The target is glutathione peroxidase from Ceratobasidium.

Target sequence: MILRPALISTALRARPLRSTTSSFILSSFATSSSGPTEYQKRQMGAKETVEAAIAGHKVVVFSKSYCPYCKAAKARIGELDVADVDIYELDEREDGAEIQAYLLDKTKQRTVPNIFISQTHIGGSDDLQAALRKGTVQELLAK

Starting minibinder: GAREKKERMFKLVEELFRRLSSGRRREFFEEFQEAMDEYEPLYHEDPEKFYEAMIELLDRWAQ

The two are predicted to dock like this:
């Protein structure tokens, strides 16, 4: 059994409170004036990009190049002998943040990898492994 | 360089994930994802330092 390092207690100090507080504060001060137009245009472009990718490819992986879980998912997908795989490295795209935000809205998943097979949302790396064990991936690829 | 430290970080994640129970894997995944999100600006400024910071985090997890 691996003892938990002090880093686990560190998660208590920073992320949940800051994230929650920032979200509520932004929501309270958000205005509907003309300022969001440019933001809305980027969000519309991200939606179009994501939906076209999902519709146009058998397997789509939304990824970040520095993410080990993304590497694991891409390697596992590479073993499947599927020719039609499209990979979006969000950290290498100017619209990467907008794409990730759209994916959160669409799938309720903020994290990468974010994987689609035959237009069906699989989820992340753990979800891919589970779907492979169940034969779900193989069924989707056969369609 | 950065590539070597990237490979080291990836190997450490794989080793930790293999050793952890399923419940501990989910906790680790969430904390690591949050750290990657927090340090993403550093990745764009200095990838080598980004990987160094992530390795230090992983070493603490391994203890």
């Amino acid at each position: 059994m691996i003892l938990r390092p002090a880093l686990i207690s560190t998660a208590l100090r920073a992320r949940p409170l800051r994230s929650t507080t920032s979200s509520f504060i932004l929501s309270s001060f958000a205005t509907s004036s003309s300022g969001p137009t440019e933001y809305q245009k980027r969000q519309m472009g991200a939606k179009e990009t994501v939906e076209a990718a999902i519709a146009g490819h058998k397997v789509v992986v939304f990824s970040k190049s520095y993410c080990p879980y993304c590497k694991a998912a891409k390697a596992r997908i590479g073993e499947l002998d599927v020719a039609d795989v499209d990979i979006y490295e969000l950290d290498e795209r100017e619209d990467g943040a907008e794409i990730q935000a759209y994916l959160l809205d669409k799938t309720k998943q903020r994290t990468v990898p974010n994987i689609f097979i035959s237009q069906t949302h699989i989820g992340g790396s753990d979800d891919l492994q589970a779907a492979l064990r169940k034969g779900t991936v193989q069924e989707l690829l056969a369609k | 360089g950065a590539r070597e430290k990237k490979e080291r970080m990836f190997k450490l994640v794989e080793e930790l994930f293999r050793r952890l129970s399923s419940g501990r894997r989910r906790e680790f995944f969430e904390e690591f994802q949050e750290a990657m999100d927090e340090y993403e600006p550093l990745y764009h400024e200095d990838p080598e330092k980004f990987y160094e910071a992530m390795i230090e985090l992983l070493d603490r997890w391994a203890q």

All structures and binding effects here were computed, and none has been tested experimentally.

The first candidate changed binder Met9 to Leu in helix 1, where the methionine rested against target Pro68. In this binder, the substitution was predicted to be neutral for binding. Leucine made no lasting contact with the target, which suggested that this particular touch on Pro68 contributed little. The starting sequence remained the working design.

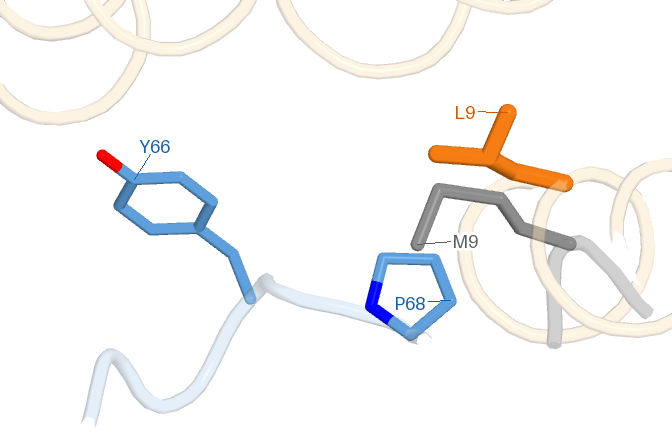
Met9 to Leu, with the old side chain in gray, the new one in orange, and target Tyr66 and Pro68 in blue. In every panel, a dashed line is a polar contact in that particular model; only those that persist from model to model count as bonds in the text.

Next came Glu40 to Ile in binder helix 2. The glutamate formed a salt bridge with target Lys64, and it both hydrogen-bonded to and lay against target Tyr66. Given this substitution, the model expected diminished binding. The candidate could not be placed reliably on the target, plausibly because a hydrocarbon side chain can supply neither the charge nor the hydrogen bond. Glu40 stayed.

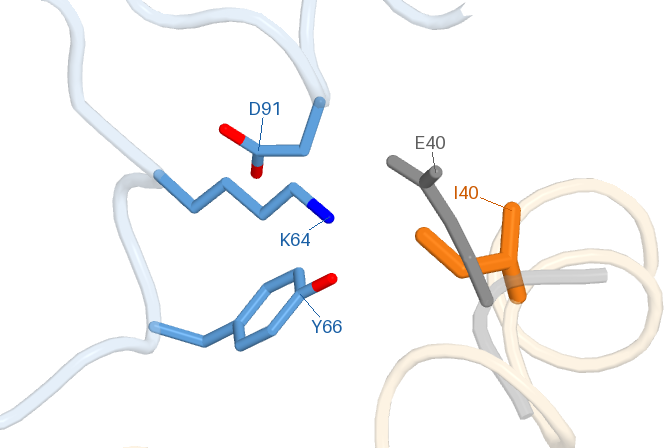
Glu40 to Ile, with target Lys64, Tyr66 and Asp91.

Gln33 to His altered a helix 2 residue that touched target Thr111 and hydrogen-bonded to the backbone of target Val112. Following the substitution, the modeled complex showed improved binding. Histidine preserved those interactions and also reached target Tyr69. Its compact ring probably suited the site by offering a flat packing surface while retaining a nitrogen for hydrogen bonding. This candidate became the working design.

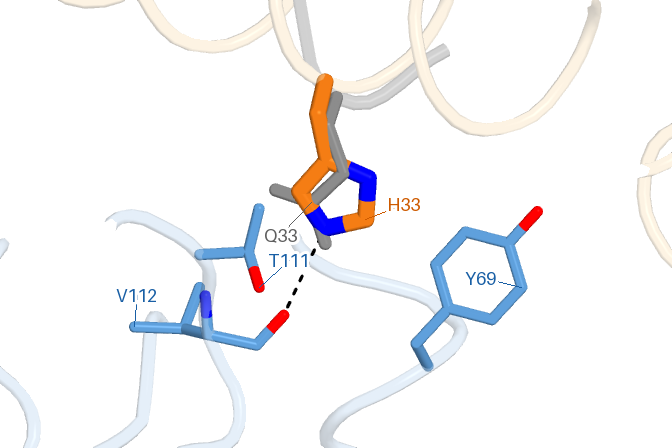
Gln33 to His, with target Tyr69, Thr111 and Val112.

Farther along binder helix 2, His44 to Tyr replaced a ring that sat against target Asp91. This was expected to leave binding about as it was. Tyrosine kept the contact and added a hydrogen bond to the Asp91 backbone. A new hydrogen bond often only replaces one to water, which may be why it brought no clear gain. His44 was retained.

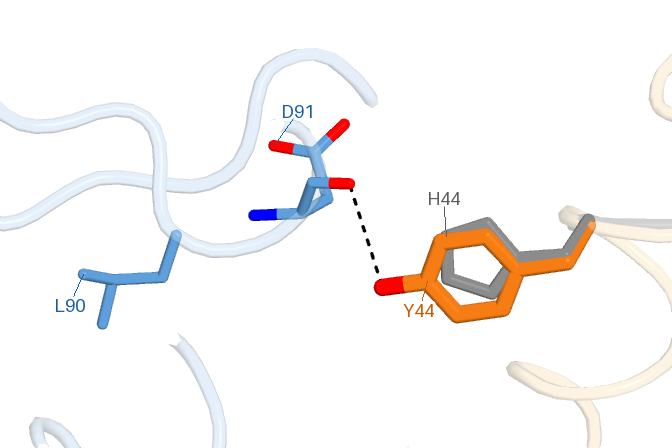
His44 to Tyr beside target Leu90 and Asp91, with the old binder overlaid on the new pose.

Binder Phe29, also in helix 2, leaned on target Tyr69 and Thr111. Phe29 to Tyr was evaluated for its effect on binding, and the computed call was neutral. The tyrosine still met Tyr69 but no longer Thr111, so the aromatic contact with Tyr69 may have been the more useful part of this residue's job. The working design kept Phe29.

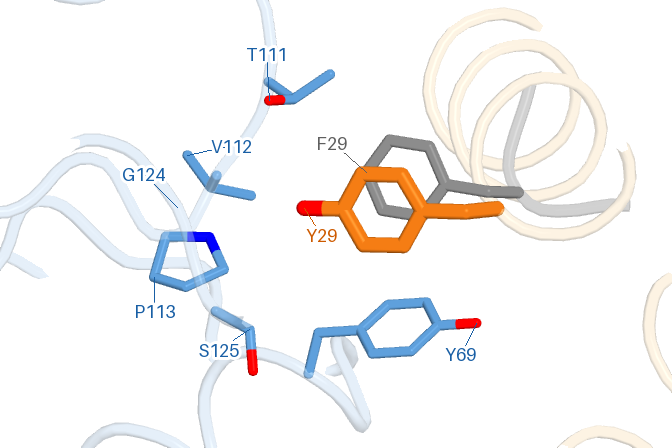
Phe29 to Tyr, with target residues including Tyr69, Thr111 and Val112.

In helix 1, Phe10 to Leu changed a side chain nestled against target Tyr66, Cys67, Pro68 and Lys71. Applied to the working design, it was predicted to be highly detrimental to binding. No dependable pose emerged. Leucine is hydrophobic too, so the likely problem was how its shape fitted this patch in this version of the binder. The substitution was dropped.

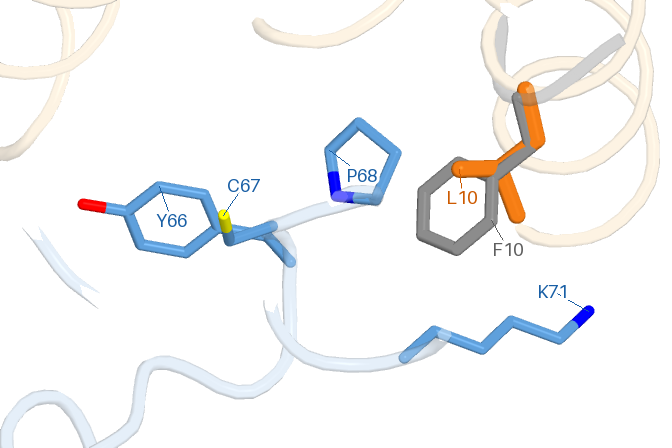
Phe10 to Leu, overlaid on the earlier design's pose, with target Tyr66, Cys67, Pro68 and Lys71.

Glu40 to Asp shortened the helix 2 side chain that paired with target Lys64 and hydrogen-bonded to target Tyr66. With this substitution, the model expected greatly diminished binding, and it found no convincing arrangement of the complex. Aspartate has the same charge but one less methylene, so reach apparently mattered: the carboxylate may need glutamate's length to engage both partners. Glu40 was kept.

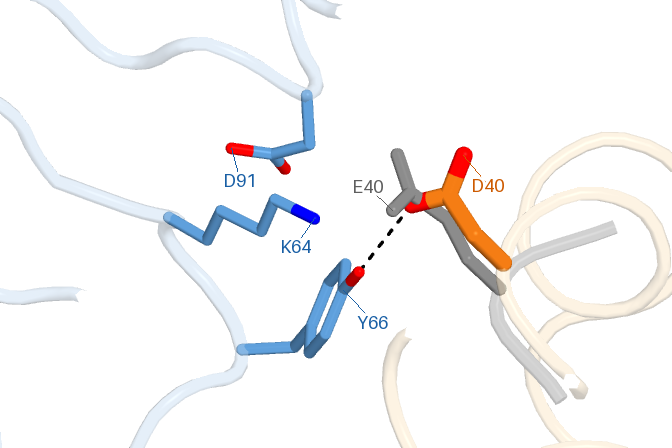
Glu40 to Asp, with target Lys64, Tyr66 and Asp91.

Another candidate carried Phe50 to Gln in binder helix 3, where the phenyl ring lay against target Tyr66. After this change, the complex showed severely impaired binding in the prediction, with no trustworthy pose. A polar amide is probably a poor substitute for a ring in covering Tyr66, and it might also have disturbed packing between the binder's helices. Phe50 remained.

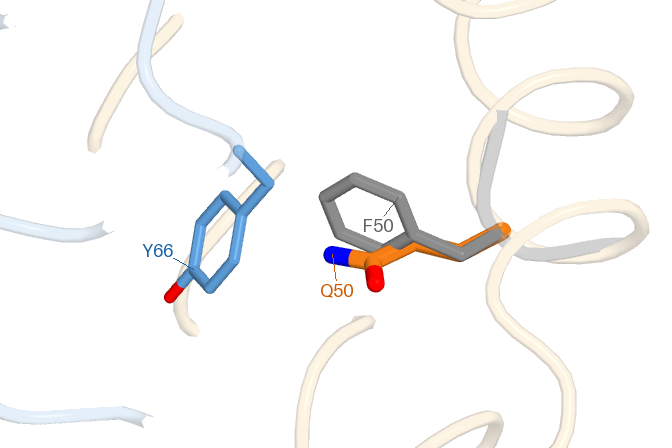
Phe50 to Gln, overlaid on the earlier design's pose, with target Tyr66.

Tyr43 to Trp enlarged a helix 2 residue that hydrogen-bonded to target Ser65 and contacted target Tyr66. The substitution was expected to weaken binding. Tryptophan stayed against Tyr66 and reached target Asp91, but the Ser65 bond was gone. The extra surface apparently could not make up for tyrosine's well-placed hydroxyl, and the candidate was set aside.

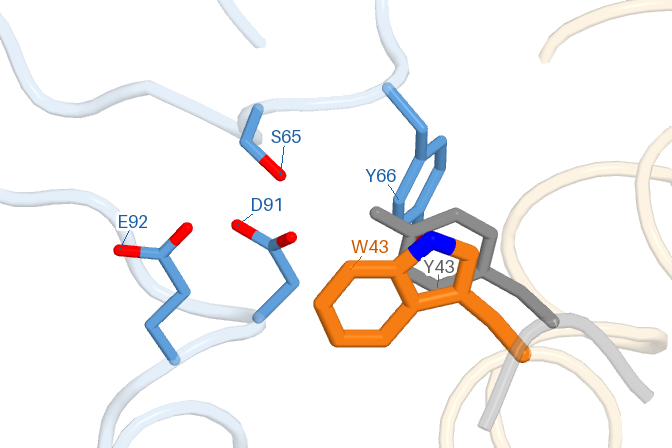
Tyr43 to Trp, with target Ser65, Tyr66, Asp91 and Glu92.

Binder Glu34 in helix 2 only grazed target Arg110. When Glu34 to Asp was assessed, the predicted effect on binding was neutral. The aspartate did form a salt bridge with Arg110, but pairing charges means giving up hydration and side-chain freedom, and those costs may have canceled the benefit. Glu34 stayed in the working design.

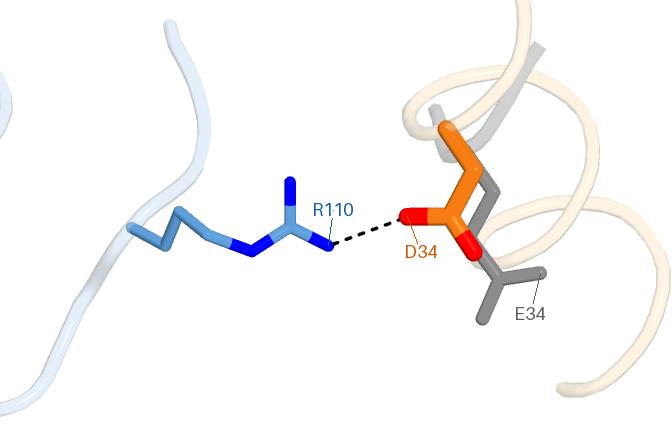
Glu34 to Asp, with target Arg110.

Phe32 to Leu removed a helix 2 ring that contacted target Pro68 and Tyr69. For this binder, the change was predicted to be neutral for binding. Leucine held on to Tyr69 and let go of Pro68, implying that neither aromaticity nor the Pro68 contact was essential here. It was not carried forward.

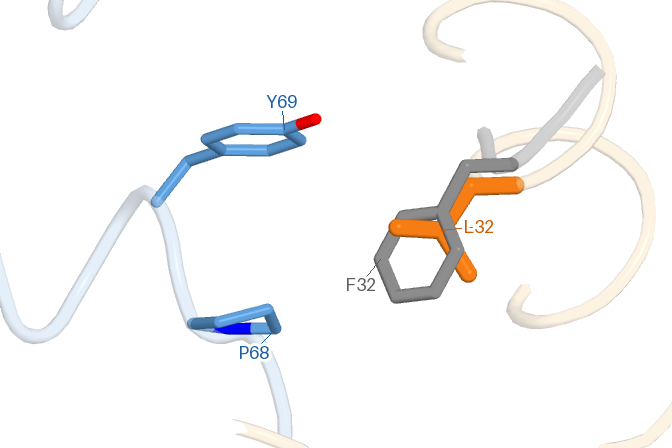
Phe32 to Leu, with target Pro68 and Tyr69.

In the working design, Asp37 of helix 2 formed salt bridges with target Lys64 and Arg110. Given Asp37 to Thr, the model expected reduced binding. Threonine had no persistent contact with the target. It is polar but uncharged, so it presumably could not hold these basic side chains as the carboxylate had. Asp37 was retained.

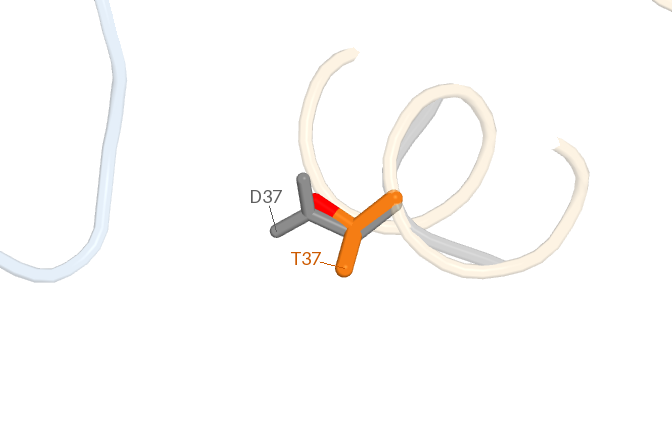
Asp37 to Thr, with the old binder overlaid on the new pose and no target residue near enough to draw.

Glu40 to Lys reversed the charge of the helix 2 residue that engaged target Lys64 and Tyr66. Following this substitution, the computed complex showed sharply impaired binding, and its geometry was uncertain. Repulsion from Lys64 was a likely contributor. Together with the isoleucine and aspartate candidates, this suggested that the position needed both negative charge and sufficient length. Glu40 again stayed.

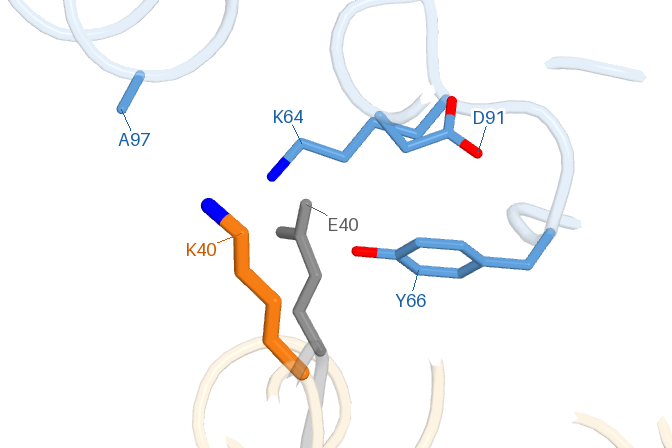
Glu40 to Lys, overlaid on the earlier design's pose, with target Lys64, Tyr66, Asp91 and Ala97.

Asp37 to Ile put a hydrophobic side chain at the helix 2 position that paired with target Lys64 and Arg110. This was expected to weaken binding. Isoleucine merely brushed Arg110, and the salt bridges disappeared. Since threonine had also fallen short, loss of the negative charge was the simplest shared explanation. The working design was unchanged.

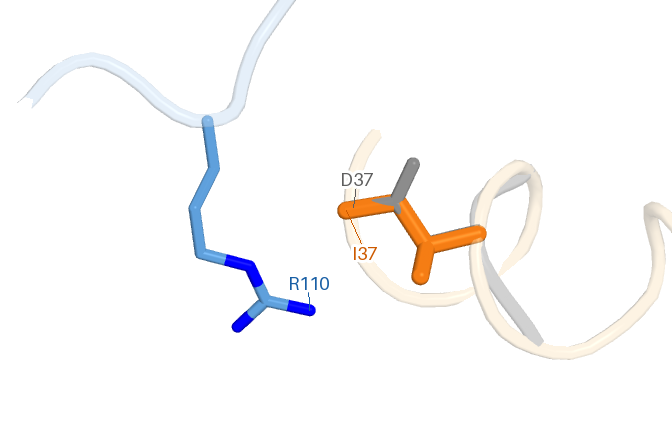
Asp37 to Ile beside target Arg110, with the old binder overlaid on the new pose.

His33 to Phe exchanged the helix 2 ring that touched target Tyr69 and Thr111 and hydrogen-bonded to the target's Val112 backbone. The computed call on binding was strongly unfavorable, and the binder had no reliable placement. Glutamine and histidine could both make that backbone bond, whereas a phenyl ring cannot, so the site probably required a polar atom. His33 was kept.

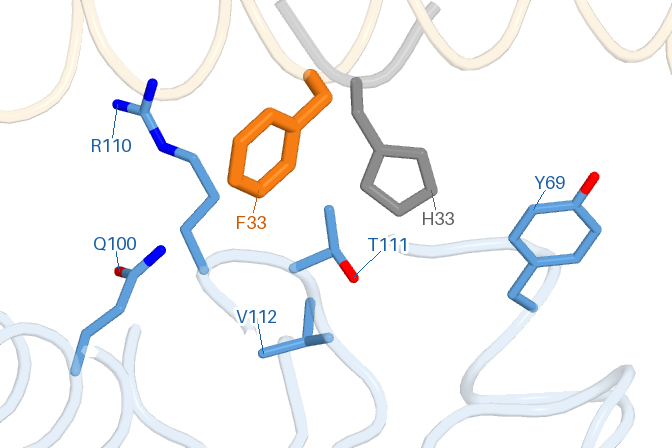
His33 to Phe, with target residues including Tyr69, Thr111 and Val112.

Phe32 to Met placed a flexible chain in helix 2 where the ring had met target Pro68 and Tyr69. Applied to this binder, it was predicted to be highly beneficial for binding. Methionine contacted Tyr69 alone, and binder Met36 now reached Tyr69 as well. Leucine had kept the same direct contact without a gain, so the unbranched methionine may have let neighboring side chains settle better around that tyrosine. This became the working design, carrying His33 and Met32.

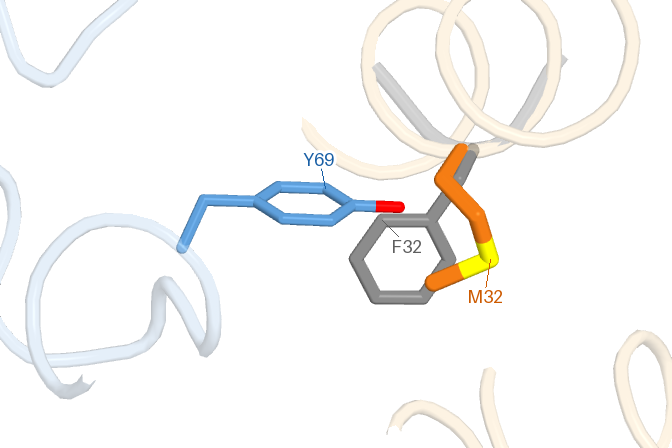
Phe32 to Met beside target Tyr69, with the old binder overlaid on the new pose.

Binder Phe17 in helix 1 had originally touched target Tyr69, but by now it had no stable target contact. Given Phe17 to Glu, the model expected improved binding. The pose shifted, and glutamate lay against Tyr69 and hydrogen-bonded to it, despite sitting near the like-charged target Asp126. The gain could have come from the new contacts or from the repositioning allowed by removing a bulky ring. Glu17 joined the working design.

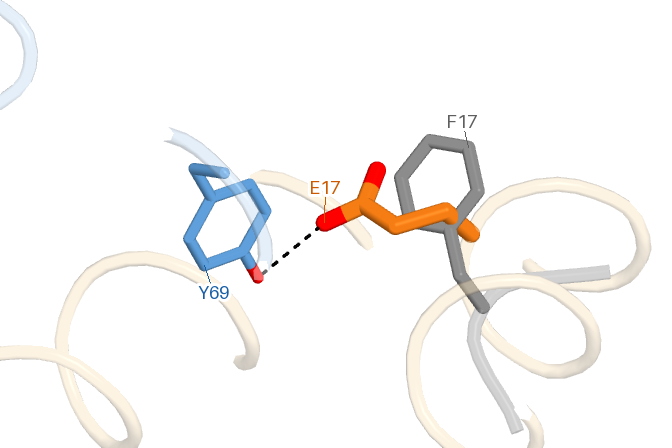
Phe17 to Glu, with target Tyr69.

Phe10 to Ile revisited the helix 1 residue that covered target Tyr66, Cys67, Pro68 and Lys71. After the substitution, the modeled complex showed essentially unchanged binding. The binder shifted, with isoleucine touching only Pro68 and Lys71. These contacts did not explain why isoleucine was tolerated when leucine had not been; both the branching and the surrounding binder sequence differed. Phe10 stayed.

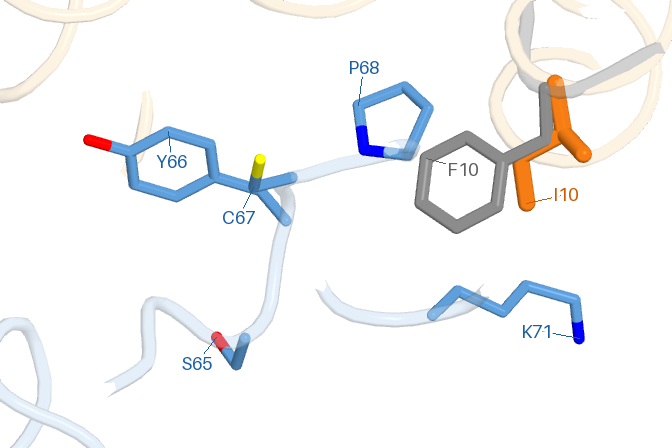
Phe10 to Ile, with target Ser65, Tyr66, Cys67, Pro68 and Lys71.

Glu17 to Leu removed the helix 1 carboxylate that hydrogen-bonded to target Tyr69 and lay near target Asp126. It was expected to leave binding much as it was. The pose moved, leucine only skimmed Tyr69, and binder Val13 lost its own contact with that ring. Relief of charge repulsion may have offset these losses, or the earlier gain may have come mostly from removing phenylalanine. Glu17 was retained.

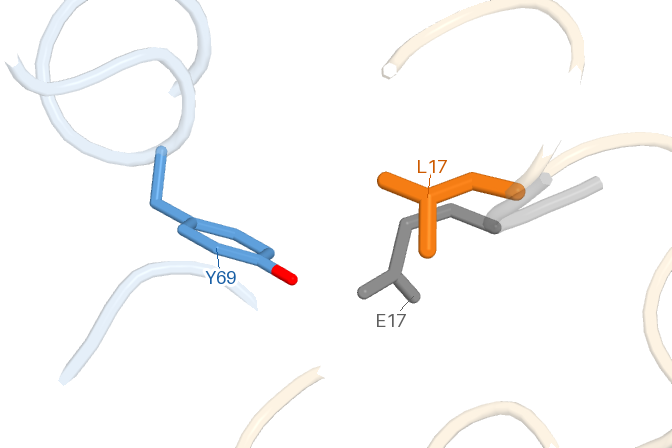
Glu17 to Leu, with target Tyr69.

The best design overall combined Gln33 to His, Phe32 to Met and Phe17 to Glu. It was predicted to bind far better than the starting binder, and its interface was modeled with confidence.

Final sequence: GAREKKERMFKLVEELERRLSSGRRREFFEEMHEAMDEYEPLYHEDPEKFYEAMIELLDRWAQ

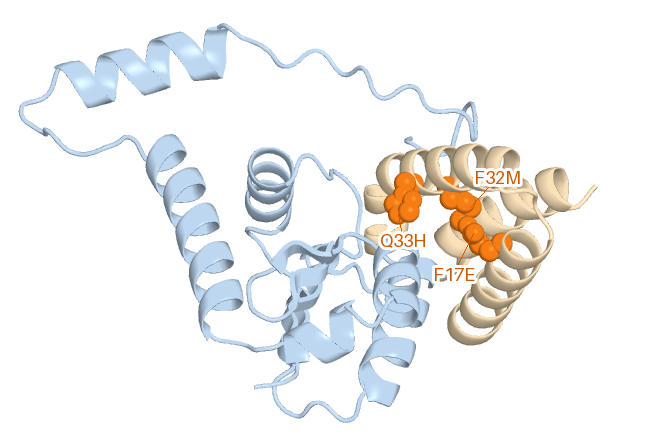
The final complex, with the target in pale blue, the binder in pale orange, and the substituted Glu17, Met32 and His33 side chains as orange spheres.

For this target, the predictions favored a binder that wrapped Tyr66, Pro68 and Tyr69 in aromatic and hydrophobic side chains. Binder Phe10, Met36, Tyr43, Phe50 and Tyr51 surrounded target Tyr66, while binder Val13, Glu17, Phe29, His33 and Met36 gathered around target Tyr69. Flexible methionine was preferred at binder position 32, perhaps indirectly, since it was no longer among the steady contacts in the final complex. Glutamate and leucine served about equally at position 17.

The favored polar contacts were more exacting. They called for binder Glu40 to reach target Lys64 and Tyr66, an acidic residue at binder position 37 near Lys64, the hydroxyl of binder Tyr43 for target Ser65, and a hydrogen-bonding side chain at binder position 33, preferably histidine, for the target's Val112 backbone. The predictions argued against removing either acidic charge, shortening or reversing the charge of Glu40, trading those hydrogen bonds for larger rings, or putting glutamine at position 50. Binder position 10 deserved caution, as leucine fared badly in one background while isoleucine was tolerated in another. Additional polar contacts at binder positions 34 and 44 brought no clear predicted benefit.